Antibody edits against a HicB family antitoxin

The target is the type II toxin-antitoxin system HicB family antitoxin of Rossellomorea marisflavi, possibly a single domain of it: MSSVIYKYYAVIEEEQEEDGSSAFIVSFPDLDNVFTDGDTLEEAVKHAWEVLVSMLWICEEDGTPFSPPSPVSTLKDRLKEGDSLVLIEVDTDKDGLE

The starting antibody Fv, numbered sequentially along its heavy (H:) and light (L:) chains, with target residues left unprefixed: VH: QVQLQQSGAELVRAGSSVKMSCKASGYTRSRSYNNWVKQRPGQGLEWIGYIYTEDGDTSYNEKFKGKTTLTVDRSSSTAYMQLRSLTSEDAAVYFCARDGLRHYIGGSITMASWGQGTTLTVSS VL: DIQMTQTTSSLSASLGDRVTISCRASQDKLILVNWYQQKPDGTVKLLIYYRRSLESGVPSRFSGSGSGTDYSLTISNLEHEDIATYFCQQQRNLPPTFGGGTKLEIK

Predicted complex (target, then binder):
Amino acid sequence: MSSVIYKYYAVIEEEQEEDGSSAFIVSFPDLDNVFTDGDTLEEAVKHAWEVLVSMLWICEEDGTPFSPPSPVSTLKDRLKEGDSLVLIEVDTDKDGLE
Amino acid sequence: QVQLQQSGAELVRAGSSVKMSCKASGYTRSRSYNNWVKQRPGQGLEWIGYIYTEDGDTSYNEKFKGKTTLTVDRSSSTAYMQLRSLTSEDAAVYFCARDGLRHYIGGSITMASWGQGTTLTVSS
Amino acid sequence: DIQMTQTTSSLSASLGDRVTISCRASQDKLILVNWYQQKPDGTVKLLIYYRRSLESGVPSRFSGSGSGTDYSLTISNLEHEDIATYFCQQQRNLPPTFGGGTKLEIK
């Protein structure tokens, strides 16, 4: 069948841990209970892609509807100072959603 | 990478209780799920439950409700599991295992880092 | 609860071989499956998460696959350090459940 491209924004927040190190915490404004993290921003973006692929796969298998992606303009008003907003793209043909 | 150090082996009398510890050190995440897993000789692994270290929220396998209590002391980065009313069926190796938000989907569980295990022997 | 079954409890192979360890879920929907290695000294580590993703620091000769009810871990080019018991675990529903394990020995 034809491929579908999913595009969701991830919000990545830098959080300082008790030991002084940084954690980059990932959430998806449009997807409840989908989180990940990384030691660096780059790592967090990679992990965001991985968790998004997996969540979409589960939702398609369950037949569970998932929220459509929000326009970036509505998301920018909800960002805290220092947050990064990153577009994550999943291609159903290439990323194993079958 | 978080390192998990579990308390030492225990020999405990049937009918009594025991409390084991799991101390996290190294590169620790405050937003973490600390899991406990039971392994009896010649048997597989059984998930007991988790405690979320940020707020102390717990989830238990129904099989272990009433048998176990999970707690955490955030100031020492130590999670605890208490087992009560011990019987010979409780004799096992008990692992703690932890993951942060790294693999979090809808409350579903991956166990990225494991402690060395605590051996529990129950005497009659 | 989803039950995970590893019908092969032990498996013997030679250095350099390719082996496949199987795991079957009791439900016919796709699940996320994790794979763990338990060394003879009892230490446990995560190898594969989300069915096919390789955990950091794990050699690329390990790979995961599967769909529906059938999942597998493949180890290519077997080495001595691969002597261990391998467990699958479903990451779909609480409680997470494990397969019974497959003990791998090298001839």

All structures and outcomes here come from computation, and none is a measurement.

Trial 1. We begin with H:Arg102→Thr and L:Tyr50→Arg, and the design ranks worse. In CDR-H3, H:Arg102 forms a salt bridge with Glu50 and a hydrogen bond with His47, both on a target helix. Threonine, short and neutral, loses these, although it bonds to Asp37. In CDR-L2, the new arginine lies against Val51 instead of Ser54. Either edit could be responsible, and the starting design remains the baseline.

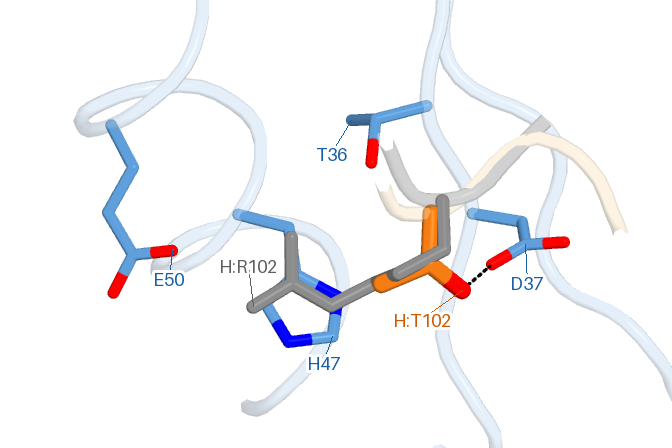
H:Arg102→Thr near Thr36, Asp37, His47 and Glu50, with the old side chain gray, the new one orange and target residues blue. Only one of the repeated predictions is pictured each time, with dashes for its possible hydrogen bonds; a bond that most other predictions lack is treated as absent in the text.

Trial 2. With H:Ser30→Gly and H:Gly106→Leu, the modelled interface deteriorates sharply. In the baseline, H:Ser30 of CDR-H1 hydrogen-bonds to Glu17, and H:Gly106 of CDR-H3 bonds backbone to backbone with Asn33. The variant cannot be placed reliably, so we can only speculate: glycine removes a useful hydroxyl, and leucine may crowd a close backbone approach.

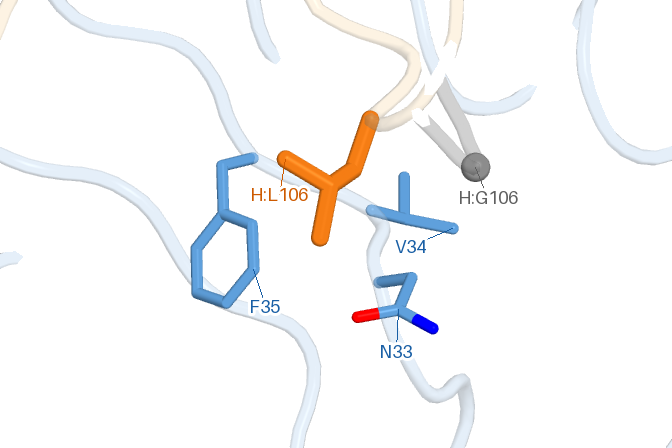
H:Gly106→Leu near Asn33, Val34 and Phe35, with the variant laid onto the baseline pose.

Trial 3. H:Arg102→Tyr together with H:Ile105→Pro gives a poorer predicted binder. Tyrosine still hydrogen-bonds to His47 and Glu50, but has no charge for a salt bridge. H:Ile105, also in CDR-H3, covers Val51, Ser54 and Met55, a largely nonpolar patch of helix. Proline sits by Asn33 and Val34 instead, and the antibody shifts, losing some CDR-H1 packing.

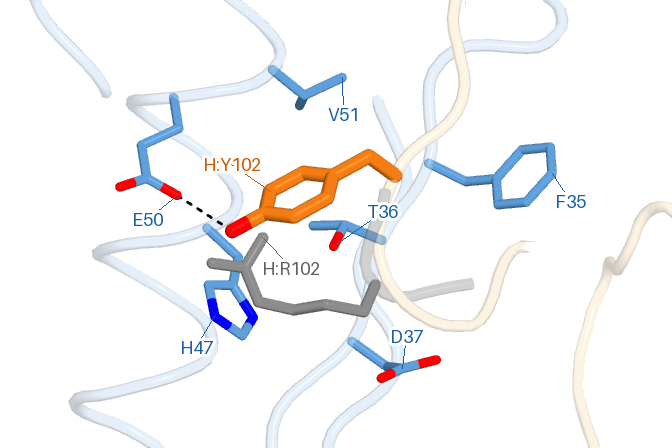
H:Arg102→Tyr among Phe35, Thr36, Asp37, His47, Glu50 and Val51.

Trial 4. Next come H:Ile105→Asn and L:Tyr49→Lys, and predicted affinity falls. The polar asparagine leaves isoleucine's patch and only grazes Ile58. At framework position L:49, lysine replaces tyrosine's packing and hydrogen bond to Glu50 with a salt bridge. The pose moves, however, and H:Arg102 loses its bonds to Thr36 and His47. A new charge pair apparently cannot make up for the disruption.

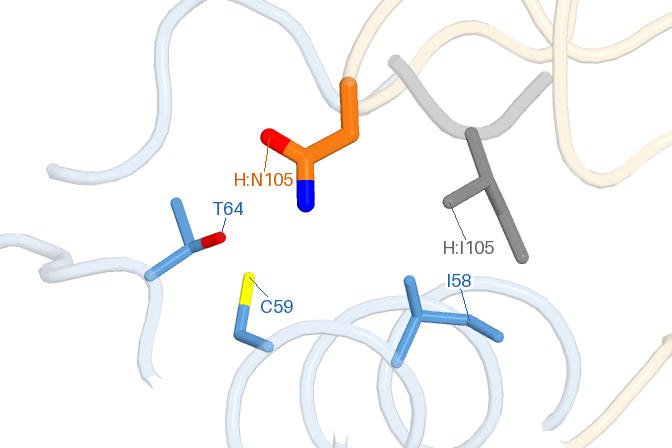
H:Ile105→Asn near Ile58, Cys59 and Thr64, with the old binder laid onto the new pose.

Trial 5. L:Tyr50→Trp and L:Arg51→Lys, both in CDR-L2, bring a predicted gain. Where tyrosine rests on Ser54 alone, the larger tryptophan ring spans Glu50, Val51 and Ser54. Lysine leans on Trp57 just as arginine does. Broader coverage of the helix is the likely explanation, though the edits are not separated. Both enter the baseline.

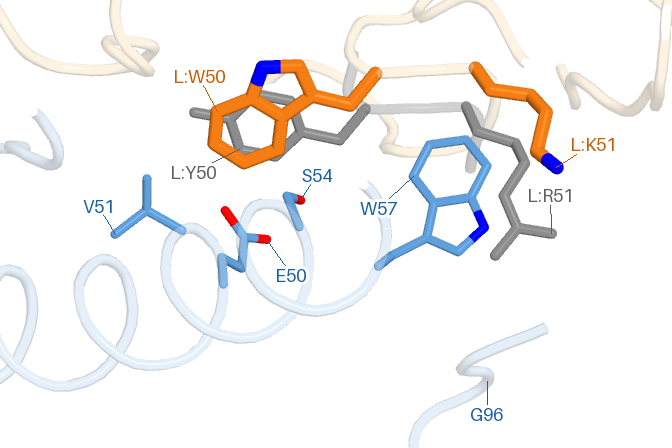
L:Tyr50→Trp and L:Arg51→Lys beside Glu50, Val51, Ser54, Trp57 and Gly96.

Trial 6. After H:Thr28→Ser and L:Arg52→Lys, the design ranks better. Either residue at H:28, in CDR-H1, only brushes Glu17 and Asp19. In CDR-L2, lysine gives up arginine's hydrogen bond to the Gly96 backbone and finds no lasting partner. H:Arg29 recovers a bond to the Gly38 backbone, lost in the previous trial, but the contacts do not clearly explain the gain. We carry both edits forward.

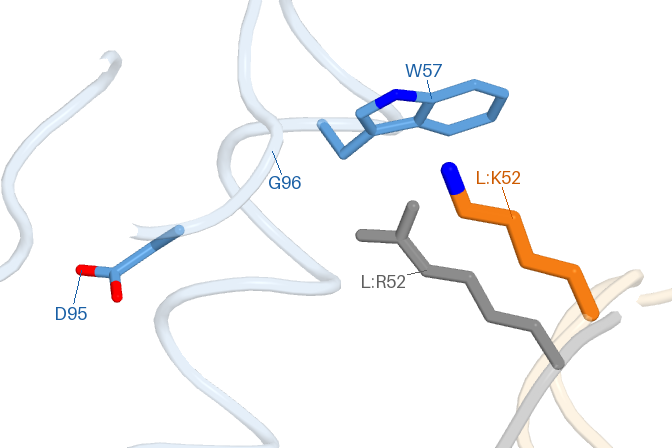
L:Arg52→Lys near Trp57, Asp95 and Gly96.

Trial 7. Pairing L:Lys29→Arg with L:Trp50→Tyr produces a large predicted loss. Position L:29, in CDR-L1, has no stable contact before or after. Tyrosine at L:50 retreats to Ser54 alone, and neighbouring L:Tyr49 stops packing against Glu50. This points to the smaller ring as the likelier cause, and we keep the baseline.

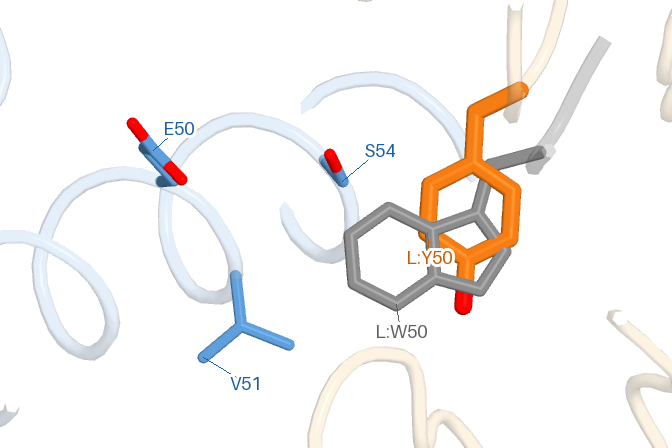
L:Trp50→Tyr against Glu50, Val51 and Ser54.

Trial 8. Two CDR-H3 edits, H:Leu101→Ser and H:Tyr104→Ile, make a much poorer predicted binder. Leucine lies on Phe35 and Thr36 of a target strand and bonds through its backbone to Asp37; the small serine offers only a backbone bond to Thr36. Isoleucine moves to Met55, abandoning tyrosine's packing on Asn33 and Phe35 and its backbone bond to Phe35. The pose shifts, and H:Arg29 loses its salt bridge to Asp39.

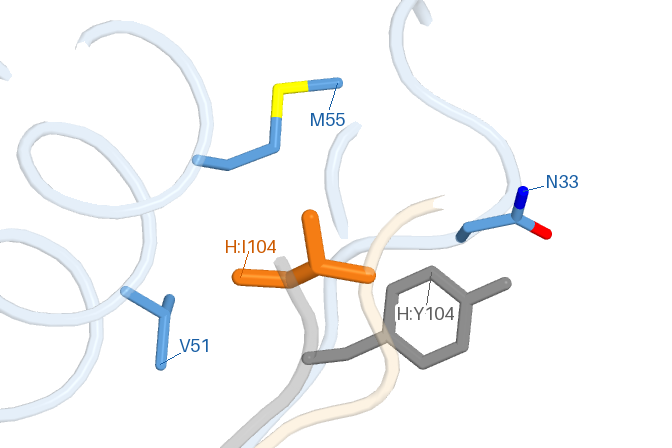
H:Tyr104→Ile near Asn33, Val51 and Met55, with the old binder laid onto the new pose.

Trial 9. With H:Leu101→Tyr and H:Arg102→Ser, predicted affinity falls steeply. Tyrosine bonds through its backbone to Thr36 and packs against His47, leaving leucine's place on Phe35. Serine merely skims Val51, with none of arginine's bonds. The antibody shifts and CDR-H1 contacts loosen, suggesting that these two positions help hold the wider interface in place.

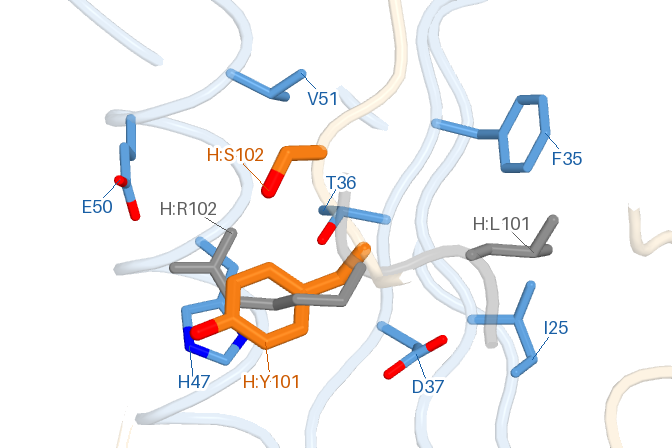
H:Leu101→Tyr and H:Arg102→Ser among Ile25, Phe35, Thr36, Asp37, His47, Glu50 and Val51.

Trial 10. Here H:Arg102→Thr stands alone, and the design ranks far worse. No dependable pose emerges to compare with arginine's contacts to Thr36, His47 and Glu50. This time the loss belongs to one edit. Threonine presumably lacks the reach and charge to link the target's strand to the acidic side chain on its helix.

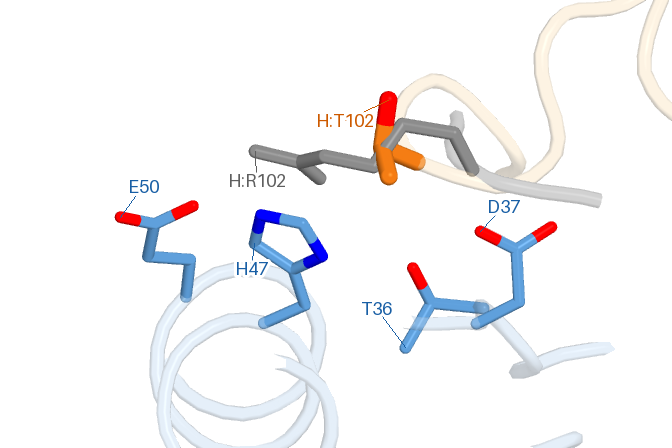
H:Arg102→Thr near Thr36, Asp37, His47 and Glu50.

Trial 11. With another single edit, H:Tyr104→Arg, the modelled interface improves. Tyrosine's contacts with Asn33 and Phe35 go, arginine only brushes Phe35 and Val51, and H:Gly106 loses its bond to Asn33. Meanwhile CDR-L2 engages the target's C-terminal tail: L:Trp50 and L:Lys52 pack against Leu97, and L:Lys51 leaves Trp57 to bond to the Leu97 backbone. The benefit may therefore be indirect, perhaps helped by added positive charge facing an acidic target. This edit joins the baseline.

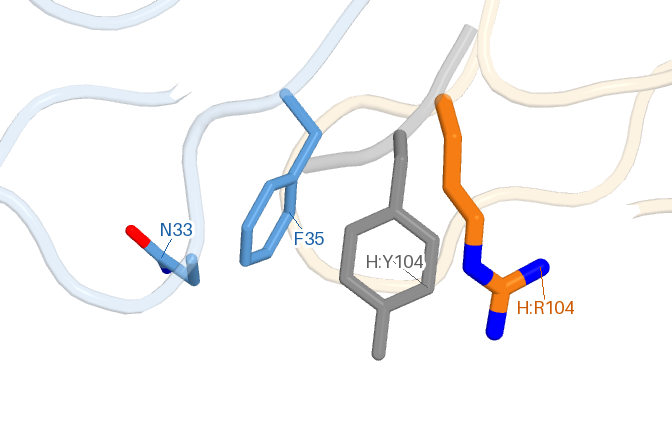
H:Tyr104→Arg beside Asn33 and Phe35.

Trial 12. H:Arg102→His with L:Lys52→His results in a large predicted loss. At H:102, histidine keeps the packing against His47 but loses the hydrogen bonds and salt bridge. At L:52, it loses both Leu97 and the bond that lysine now makes to the Glu98 backbone. Shorter and mostly uncharged, histidine seems a poor substitute for these long basic residues, though we cannot apportion the loss.

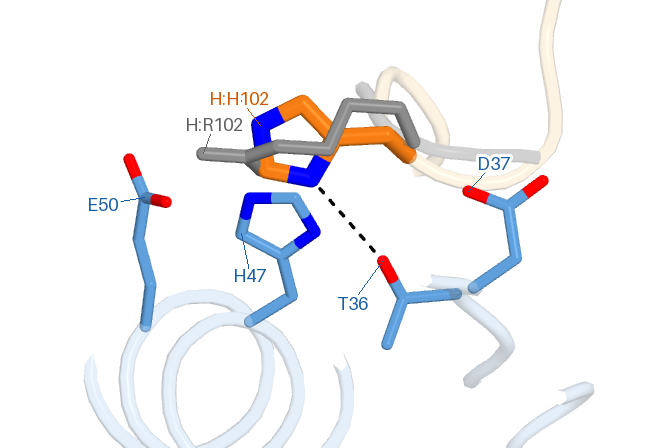
H:Arg102→His near Thr36, Asp37, His47 and Glu50.

Trial 13. The edits H:Arg29→Leu and H:Arg102→Leu leave a far poorer predicted binder. In the baseline, H:Arg29 rests on Ala23 and forms salt bridges with Asp37 and Asp39, while H:Arg102 pairs with Glu50. Leucine cannot make any of these charge pairs, which plausibly explains why the variant has no trustworthy pose.

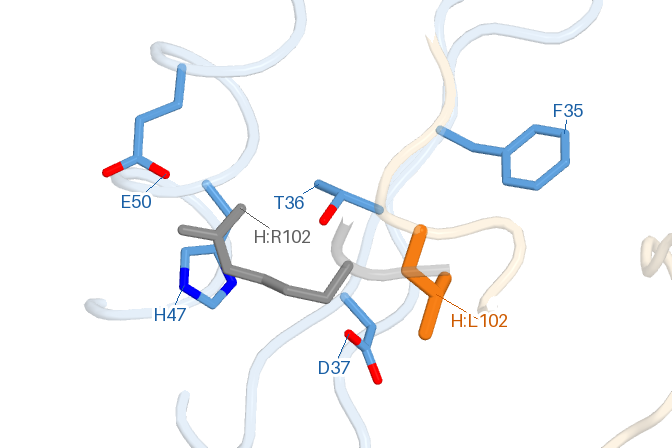
H:Arg102→Leu near Phe35, Thr36, Asp37, His47 and Glu50.

Trial 14. Under L:Trp50→Tyr and L:Lys52→Ser, the modelled interface deteriorates markedly. Tyrosine again reaches only Ser54, giving up Glu50, Val51 and Leu97. Serine makes no lasting contact with the tail, and L:Lys51 loses its bond there too. Both reversions to tyrosine fare badly, which supports tryptophan at L:50, although each comes with a second edit.

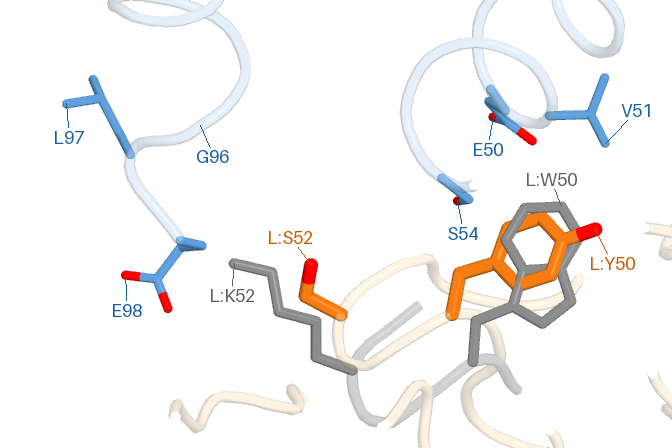
L:Trp50→Tyr and L:Lys52→Ser near Glu50, Val51, Ser54, Gly96, Leu97 and Glu98.

Trial 15. Combining L:Leu30→Met and L:Arg92→Gly, we get a design that ranks much worse. L:Leu30, in CDR-L1, packs against Trp57 and Ile58, whereas methionine only grazes Met55 and Cys59. Glycine in CDR-L3 removes the salt bridge to Asp62. The antibody shifts, and new heavy-chain salt bridges to Glu17 and Asp37 apparently fail to compensate for the lost hold on this end of the helix.

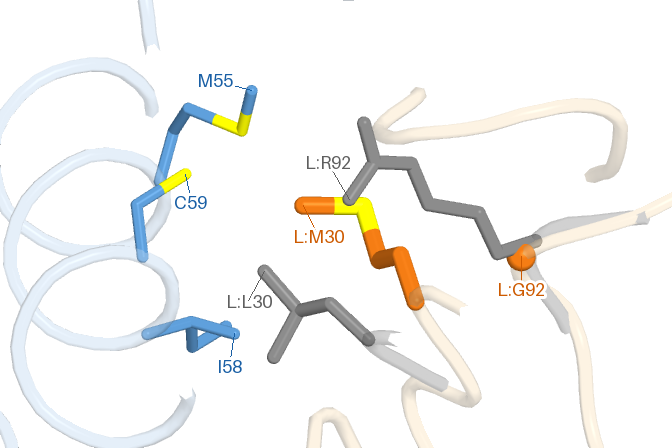
L:Leu30→Met and L:Arg92→Gly near Met55, Ile58 and Cys59, with the old binder laid onto the new pose.

Trial 16. For H:Tyr27→Leu and H:Gly100→Glu, predicted affinity drops sharply. Leucine loses tyrosine's packing on Ser21 at the start of CDR-H1. H:Gly100, in CDR-H3, lies just within reach of Asp37, so a glutamate there may be repelled or too bulky; it makes no stable contact. The pose moves, and H:Arg29 loses Ala23 and Asp39.

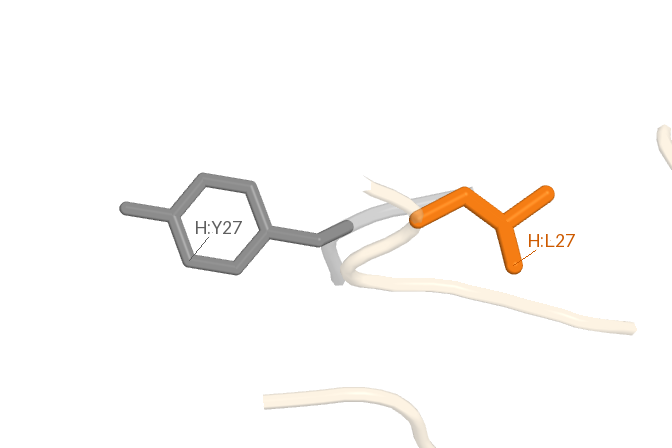
H:Tyr27→Leu, with the old binder laid onto the new pose and no target residue near enough to draw.

The best design is thus the baseline from trial 11, which ranks far better than the start and has a confidently predicted interface. It carries H:Thr28→Ser, H:Tyr104→Arg, L:Tyr50→Trp, L:Arg51→Lys and L:Arg52→Lys.

Its sequence is: VH: QVQLQQSGAELVRAGSSVKMSCKASGYSRSRSYNNWVKQRPGQGLEWIGYIYTEDGDTSYNEKFKGKTTLTVDRSSSTAYMQLRSLTSEDAAVYFCARDGLRHRIGGSITMASWGQGTTLTVSS VL: DIQMTQTTSSLSASLGDRVTISCRASQDKLILVNWYQQKPDGTVKLLIYWKKSLESGVPSRFSGSGSGTDYSLTISNLEHEDIATYFCQQQRNLPPTFGGGTKLEIK

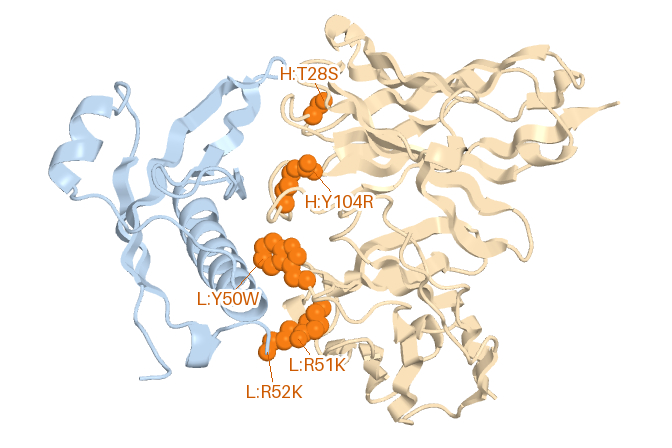
The final complex, with the target pale blue, the binder pale orange and side chains that differ from the start as orange spheres.

So what does this target want? The predictions favor long, positive side chains facing its acidic ones: H:Arg102 at Glu50, H:Arg29 at Asp37 and Asp39, H:Arg31 at Glu15, and L:Arg92 at Asp62. The evidence is strongest for H:Arg102, since every variant replacing it ranks worse, including one with no other edit. H:Ser30 adds a hydroxyl for Glu17, and L:Tyr49 one for Glu50.

Between these charges, the models favor nonpolar packing: H:Leu101 on the strands at Ile25 and Phe35, H:Ile105 on Val51 and Met55, and L:Leu30 and L:Leu32 around Ile58. They prefer a broad aromatic ring at L:50, where tryptophan spans the helix and reaches Leu97. Lysines at L:51 and L:52 bond to the tail's backbone, and arginine beats tyrosine at H:104 despite little direct contact.

The predictions argue against removing the salt-bridging arginines, shrinking L:Trp50, putting polar residues or proline in place of the nonpolar CDR-H3 anchors, or enlarging the glycines at H:100 and H:106. Apart from the case of H:Arg102, these cautions rest on paired edits, so they say less about any one position.